The most distinctive residue of this site is a glutamate in the loop near the start of the target chain: an acidic side chain at the edge of a mostly greasy surface, where a binder can offer it a hydrogen bond or a positive charge. The target is an HTH luxR-type domain-containing protein from Streptomyces, and the sequence may be one domain of it. Such domains typically bind DNA.

Target sequence: MGGCSPEAELTAREYQVLNHLGAGLTQRQVARRLEISPHTVDTYVKRIRKKIGPGNKAHLAQATFLQLL

The binder is a nanobody, numbered here straight along its chain rather than by an antibody scheme.

Starting binder sequence: QVQLQESGGGLVQAGGSLRLSCAASGSILGIILAGWYRQAPGKEREFVAGIFNGAKIAYADSVKGRFTISRDNDTVYLQMNSLKPEDTAVYYCAALGVRRLSVIRLFHYWGQGTQVTVSS

A model of the two together, with the target as the first chain:
Amino acid sequence: MGGCSPEAELTAREYQVLNHLGAGLTQRQVARRLEISPHTVDTYVKRIRKKIGPGNKAHLAQATFLQLL
Amino acid sequence: QVQLQESGGGLVQAGGSLRLSCAASGSILGIILAGWYRQAPGKEREFVAGIFNGAKIAYADSVKGRFTISRDNDTVYLQMNSLKPEDTAVYYCAALGVRRLSVIRLFHYWGQGTQVTVSS
């Protein structure tokens, strides 16, 4: 059966990073846009990946989505 | 409530083509990643193709050069060419999206699947 499941709550900054990456910006471009270092952007990306963890339905997307992020 | 709906499956002879579509219904404000998985009888579900907002695309080695994933707004497509009997499976659309409710939250979405059968 199709459906959806909630995964994780994002902080405002995590959402900003994810949203910009989803719009096609590189991590360096996101760093510039948000006025933080590229290292800090990488840290946010790692946090987001950890929040996108396996759940009952996450196996359908988990490896693909983590590699593409 | 957001739901994914696959379409385009069916029966096709080896060497043929099919195009799968996956449409989102409801209020999706931010599909970040979308993709396709498949599950053949007696096998575990496997990754087929994924797309990250049109910027990054990945394919399973078994379908590279034959399958093409693409996205147009909230619709995700899988063009399957040069189909082989080994491609017979139920194909599932999946997505990771963001919704802003009282908090900002990630959601995984998946469809019911569409059967693809490739006869020799």

No one has measured binding here; the structures and the effects alike are computed by a structure prediction model.

That glutamate is the target's E7. In the starting design, binder H108 hydrogen-bonds to it, while the neighboring stretch of CDR3 pairs backbone to backbone with the target's loop from G3 to L10. Binder L96, I104 and L106 cover the target's I52, L10 and Y15. CDR2 sits at the other end, with F52 against the target's L21, G22, L68 and L69. Each mutant below is compared with the incumbent, the best design so far.

The first mutant carries G50->F and I57->L, both in CDR2. It is probably a neutral change, so the incumbent stays. G50 only grazes the target's L68, whereas F50 rests on F65 and L68. L57 touches L68 as lightly as I57 did. Why the added aromatic contact brings no predicted gain is not clear from the contacts.

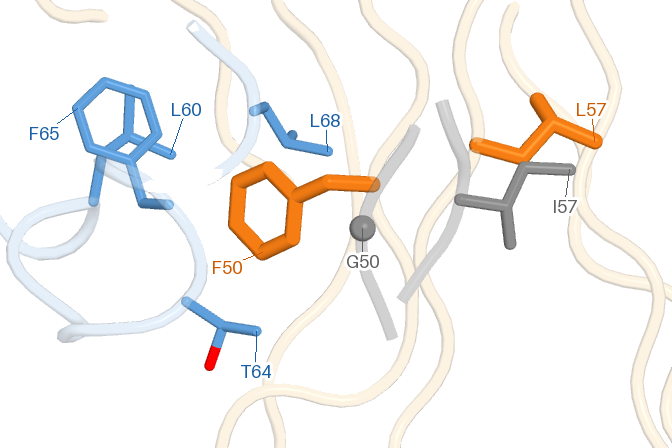
Close-up of G50->F and I57->L near the target's L60, T64, F65 and L68, with old side chains gray, new ones orange and target residues blue. Dashes in these pictures mark polar contacts in a single prediction; the text follows the consensus of the predictions, so the two can differ.

Next come L33->G in CDR1 and L106->P in CDR3. The predicted verdict on the pair is strongly reduced binding, and the incumbent stays. L33 packs against the target's F65; L106 pairs through its backbone with E7 and A8 and covers L10 and I52. The mutant yields no pose worth trusting, so its contacts can't be read. Proline fits poorly into backbone pairing, which may contribute, but the two changes are not separated.

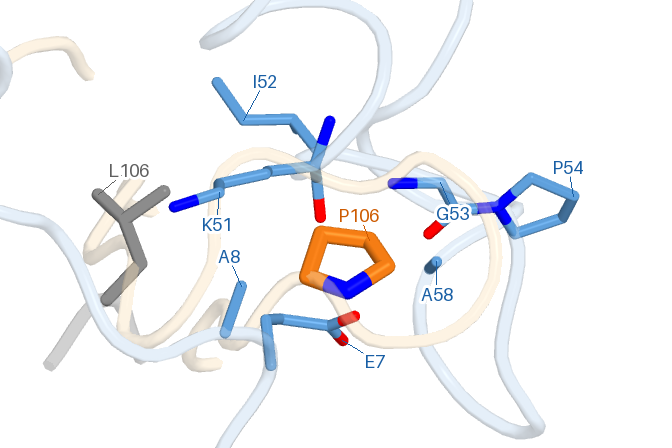
Close-up of L106->P, with the mutant laid onto the earlier design's pose, near the target's E7, A8, K51, I52, G53, P54 and A58.

Now L33->V is paired with G50->R. The mutant is likely on par with the incumbent, which is kept. V33 loses its steady hold on the target's F65, perhaps because valine is shorter, while R50 picks up Q67. Elsewhere, binder Y37 gives up A61 and F47 gives up T64. The contacts alone would not have foretold a tie.

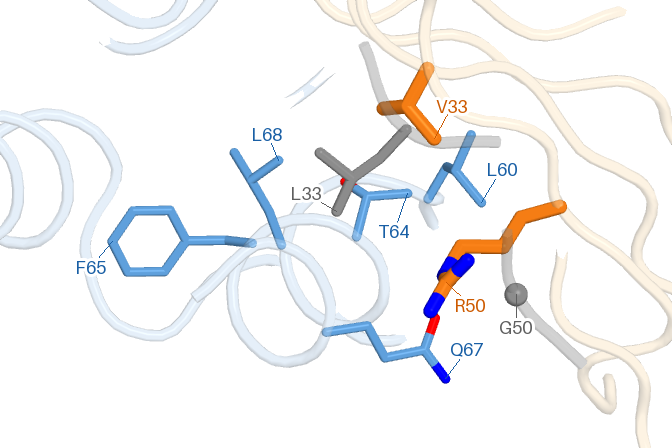
Close-up of L33->V and G50->R near the target's L60, T64, F65, Q67 and L68.

The following mutant combines F52->I in CDR2 with F107->V in CDR3. Adding them should make binding no different, by the model's estimate, and the incumbent stays. I52 keeps G22 and L68 but drops L21 and L69; V107 leaves S5 and P6 for E7. The whole pose shifts, and binder R99 now forms a salt bridge with E7. New contacts like that one may offset the smaller side chains.

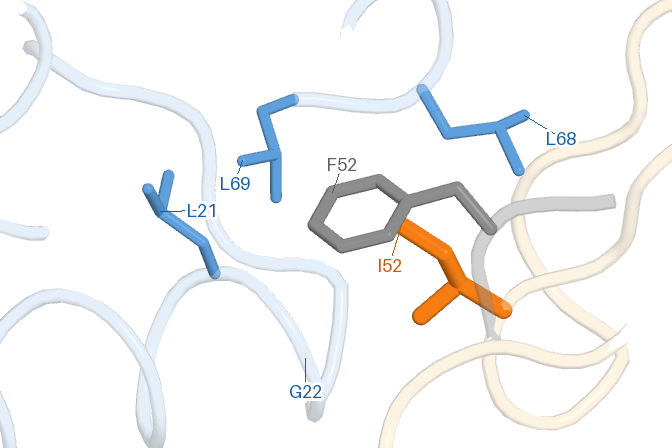
Close-up of F52->I near the target's L21, G22, L68 and L69.

Three changes arrive together: I32->V in CDR1, G50->D in CDR2 and R105->G in CDR3. Per the model, they probably lower affinity for the target, so the incumbent remains. I32 sits on the target's L18, G50 brushes L68, and R105 lies along E9. No dependable pose comes back for the mutant. Losing a positive side chain beside acidic E9 is a plausible cost, though nothing isolates it.

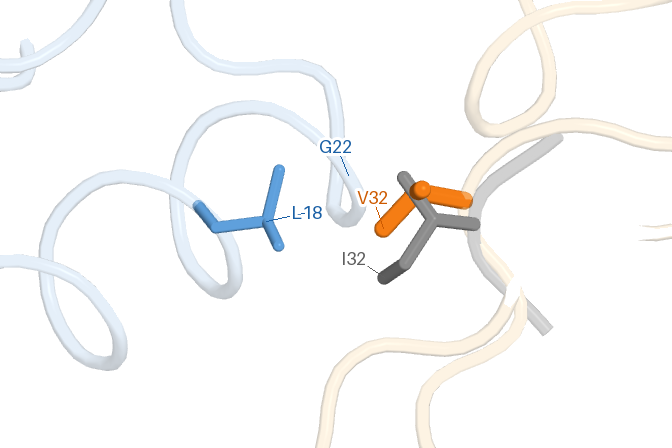
Close-up of I32->V, with the mutant laid onto the earlier design's pose, near the target's L18 and G22.

G35->W in CDR1 is tried with H108->T in CDR3. The model says this is probably a better binder, and it becomes the new incumbent. G35 barely meets F65, but W35 lies against the target's L60, a large aromatic surface on a greasy residue, which may help. T108 keeps both H108's backbone pairing with S5 and a hydrogen bond to E7, giving up only the packing on A58. Y37 loses its contacts with A61. Which change matters more is unknown.

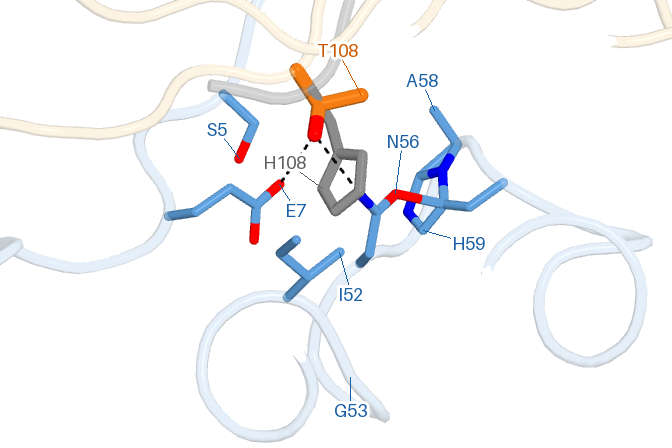
Close-up of H108->T near the target's S5, E7, I52, G53, N56, A58 and H59.

On this design, K56->L in CDR2 joins L96->N in CDR3. The predicted verdict is reduced binding, and the incumbent stays. K56 hydrogen-bonds to the backbone of the target's L68 and packs on it; L56 only skims it. L96 rests on I52, while N96 scarcely reaches it. Polar asparagine is a poor match for greasy I52, a likely part of the loss. Y37 and R45 also let go of L60.

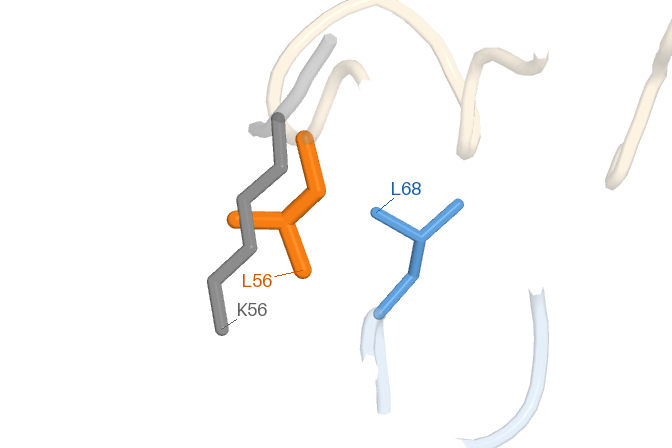
Close-up of K56->L near the target's L68.

G50->E and I51->F in CDR2 are combined with I104->T in CDR3. This mutant is likely much looser than the incumbent, which holds its place. Neither G50 nor I51 has a steady contact to lose. I104 does: it pairs backbone to backbone with the target's L10 and packs on L10 and Y15. The mutant's pose is too uncertain to read. Threonine is smaller and more polar than isoleucine, so weaker packing there is one possible reason.

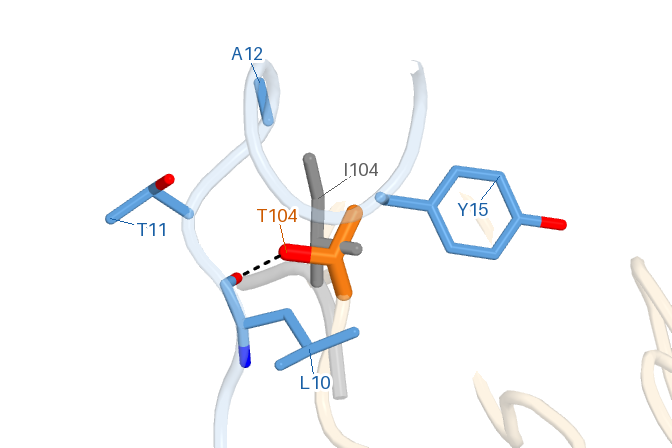
Close-up of I104->T near the target's L10, T11, A12 and Y15.

Here three neighbors in CDR3 change at once: I104->N, R105->L and L106->E. Adding them should make binding much weaker, the model predicts, and the incumbent stays. I104 covers L10 and Y15, R105 forms a salt bridge with E9, and L106 packs on E7, L10 and I52. The model reaches no reliable pose for the replacements. Polar side chains now face greasy residues and a greasy one faces an acid, a probable mismatch.

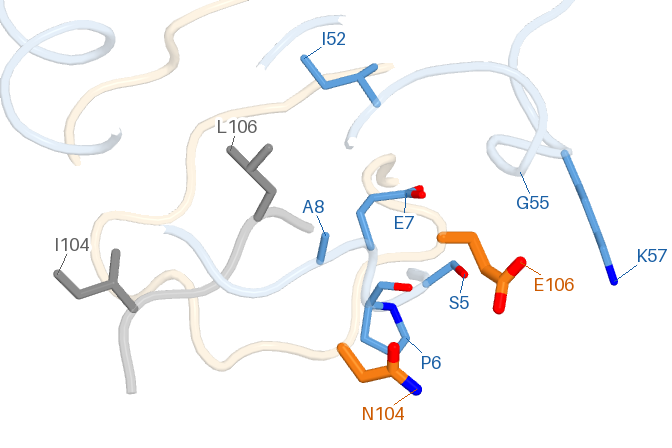
Close-up of I104->N and L106->E, with the mutant laid onto the earlier design's pose, near the target's S5, P6, E7, A8, I52, G55 and K57.

L96->Y and R105->P, both in CDR3, come next. Per the model, they probably lower affinity for the target, and the incumbent is retained. Y96 keeps I52 and adds E7, so the loss does not show there. P105 merely grazes A8 and E9, and the salt bridge with E9 is gone, which proline's uncharged side chain cannot replace. W35, Y37 and R45 all lose L60 too.

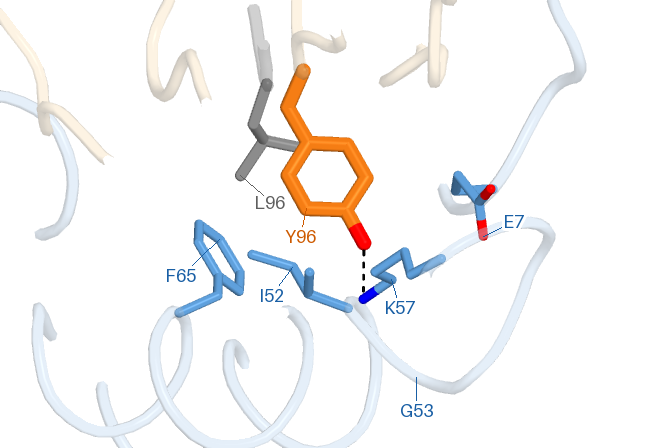
Close-up of L96->Y near the target's E7, I52, G53, K57 and F65.

F52->I returns, now beside T108->V. It is probably a neutral change, and the incumbent stays. I52 swaps the target's L21 for L68 while holding G22 and L69. V108 has no hydroxyl, so the hydrogen bond to E7 disappears, but its backbone pairing with S5 and its packing on E7 survive. Those surviving contacts may be enough to hold the predicted level.

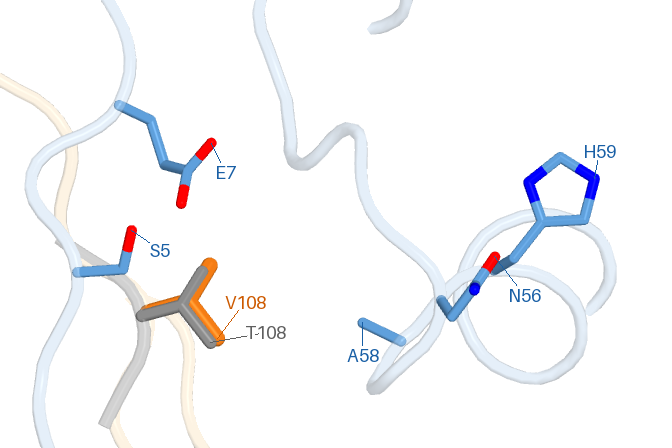
Close-up of T108->V near the target's S5, E7, N56, A58 and H59.

N53->R in CDR2 is combined with G97->V and F107->A in CDR3. The predicted verdict is improved binding, and this mutant becomes the new incumbent. N53's side chain bonds to the backbone of G22; R53's reaches the target's N19 instead, while its backbone pairs with G22. G54 gains a backbone pairing with G22 as well. A107 moves from P6 to E7, and R99 forms a salt bridge with E7, whose opposite charge suits it. V97, like G97, has no steady contact. The new polar contacts plausibly help, but credit can't be divided.

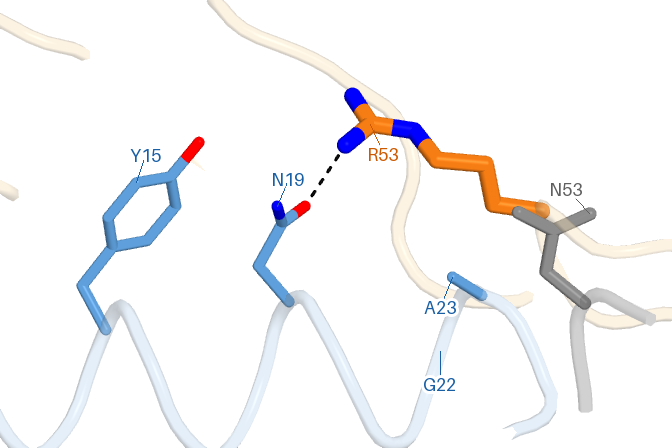
Close-up of N53->R near the target's Y15, N19, G22 and A23.

G54->D in CDR2 meets V103->E and L106->D in CDR3. The mutant is likely much looser than the incumbent, which stays. G54 pairs with the backbone of G22, V103 packs on E9, and L106 pairs with A8 while covering L10 and L18. The mutant's pose can't be trusted. Setting a second acid near the target's E9 invites repulsion, one possible cause among three.

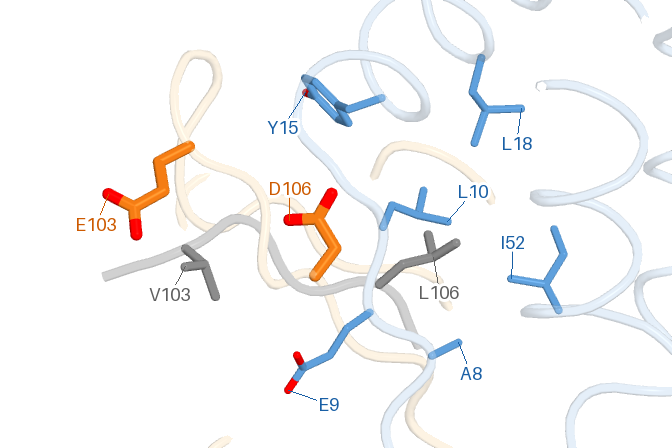
Close-up of V103->E and L106->D near the target's A8, E9, L10, Y15, L18 and I52.

Three CDR3 positions change together: L96->Y, R99->E and T108->S. Adding them should make binding much weaker, by prediction, so the incumbent stays. Y96 gains plenty, packing on E7, I52 and Q62 and hydrogen-bonding to Q62 and the backbone of I52. S108 keeps its bonds with S5 and reaches E7. But R99's salt bridge with E7 vanishes; an acid facing an acid is a likely liability. R53 and G54 also lose their backbone pairings with G22.

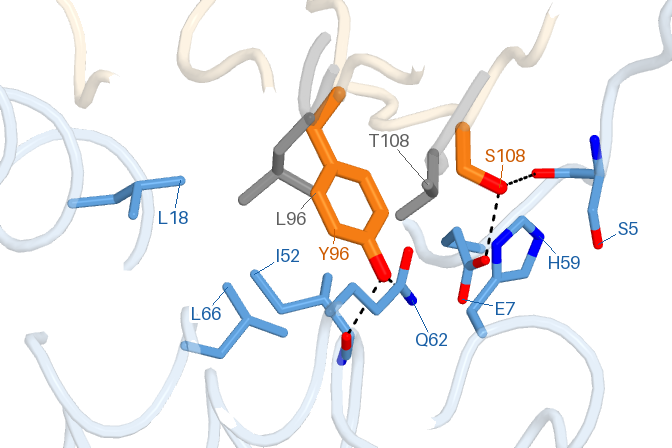
Close-up of L96->Y and T108->S near the target's S5, E7, L18, I52, H59, Q62 and L66.

T108->S appears again, this time with G54->W. Per the model, the pair probably lowers affinity for the target, and the incumbent stays. W54 only brushes G22 and A23, and the backbone pairings of both R53 and G54 with G22 are lost. S108 keeps its bonds with S5 but drops H59 and Q62. Tryptophan's bulk may be what disturbs the CDR2 pairing. A new salt bridge between R105 and E7 does not rescue the prediction.

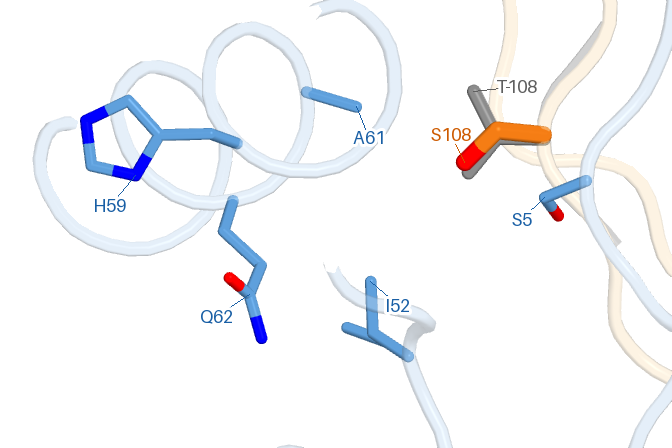
Close-up of T108->S near the target's S5, I52, H59, A61 and Q62.

V103->L and L106->W are tried in CDR3. This is probably a much worse binder, and the incumbent stays. L103 only grazes E9. W106 keeps its backbone pairing with A8 and packs on A8, L10, K51 and I52, yet leaves L18. R53 loses its pairing with G22, while F47 and F52 gain contacts. The contact list doesn't account for so large a predicted drop.

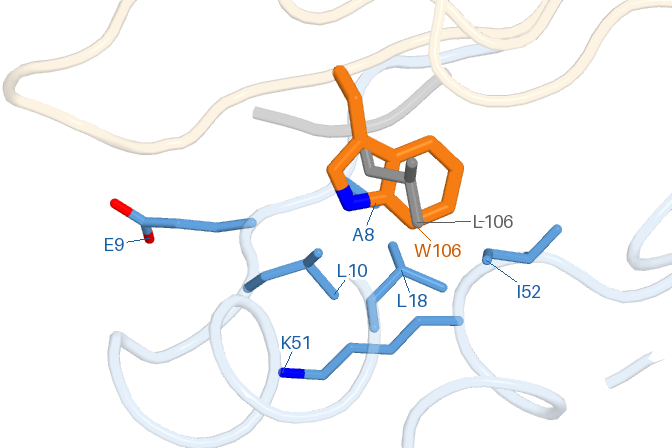
Close-up of L106->W near the target's A8, E9, L10, L18, K51 and I52.

L29->Y and I32->T in CDR1 are joined by A107->L in CDR3. The predicted verdict is strongly reduced binding, and the incumbent stays. Y29 loses its hold on Y15, T32 trades L18 for Y15, and L107 leaves E7 for E9. The pose shifts, costing R53 and G54 their pairings with G22 and L96 its contact with I52. Larger L107 may not fit where A107 sat, but the other two changes could be responsible.

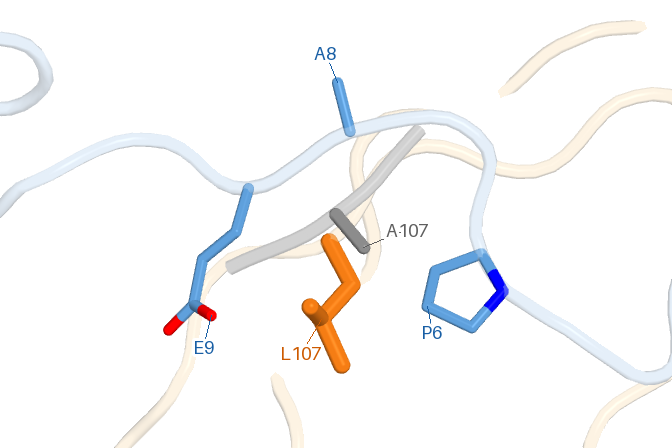
Close-up of A107->L, with the old binder laid onto the new pose, near the target's P6, A8 and E9.

W35->N in CDR1 is paired with Y109->H in CDR3. The mutant is likely much looser than the incumbent, which stays. W35 packs on Q62 in this design; N35 makes a hydrogen bond to Q62 instead. H109 still packs on C4, as Y109 does. Contacts from R53 to G22, L106 to L18 and W110 to G3 are lost. Asparagine lacks tryptophan's aromatic bulk, a plausible reason for the drop.

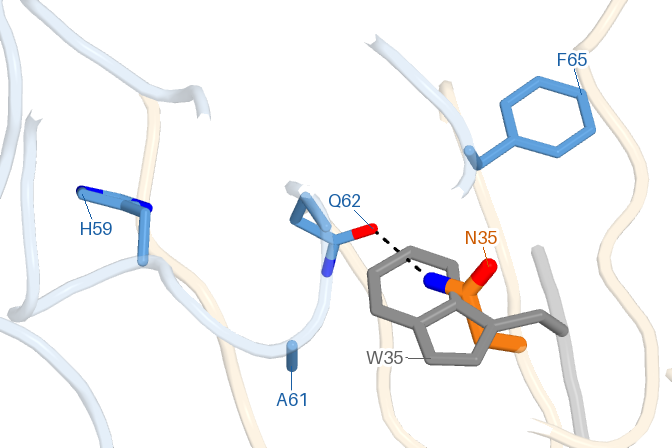
Close-up of W35->N near the target's H59, A61, Q62 and F65.

F52->L in CDR2 comes with R100->F in CDR3. Adding them should make binding tighter, the model predicts, and this mutant becomes the incumbent. F52 packs on G22, F65 and L69; L52 settles on L68 and L69, greasy against greasy, which may suit it. Neither R100 nor F100 steadily touches the target. R45 regains L60, A58 regains L68, and R105 forms a salt bridge with E7, while L29 loses Y15. The gain belongs to the pair.

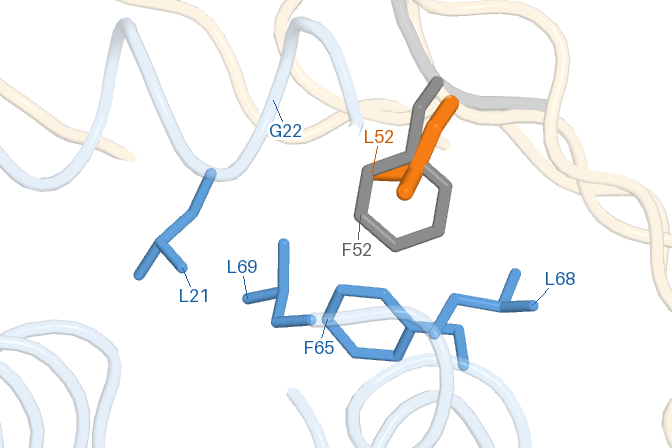
Close-up of F52->L near the target's L21, G22, F65, L68 and L69.

That last mutant is the overall best, with predicted binding far better than the start's.

Final binder sequence: QVQLQESGGGLVQAGGSLRLSCAASGSILGIILAWWYRQAPGKEREFVAGILRGAKIAYADSVKGRFTISRDNDTVYLQMNSLKPEDTAVYYCAALVVRFLSVIRLATYWGQGTQVTVSS

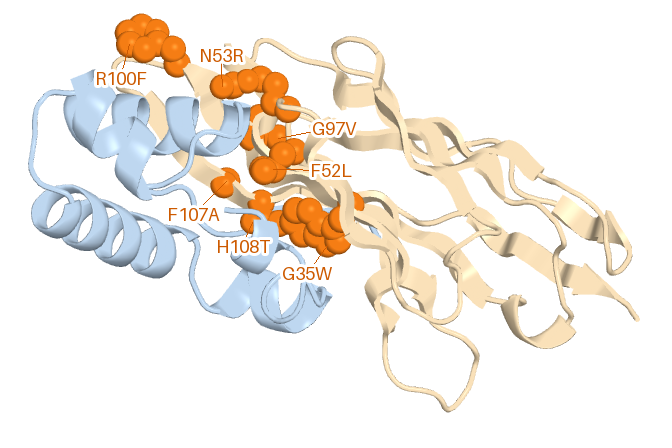
The whole final complex, with the target pale blue, the binder pale orange and the side chains that differ from the start shown as orange spheres.

Taken together, the predictions favor a binder that matches greasy residues with greasy ones and keeps positive charge near the acids. In CDR3, L106 should stay leucine: proline, glutamate, aspartate and tryptophan all accompany large predicted losses, though always with other changes. Isoleucine at 104 suits L10 and Y15, and leucine at 96 suits I52; tyrosine at 96 makes more contacts without a predicted gain. Arginines at 99 and 105 can answer E7, and every mutant that removes either is predicted to be weaker, again in combination. A small residue at 107 and threonine at 108 belong to the best design, but valine at 108 looks tolerated.

In CDR2, arginine at 53 reaches N19, and glycine at 54 leaves room for backbone pairing with G22. Position 52 wants a greasy side chain, with leucine in the best design and isoleucine roughly neutral. In CDR1, tryptophan at 35 offers a broad surface that in the final model meets A61 and F65. What to avoid is acids facing E7 or E9, polar side chains over L10, Y15 or I52, and bulk at 54. Because no change was tested alone, each of these is a lead to check rather than a settled rule.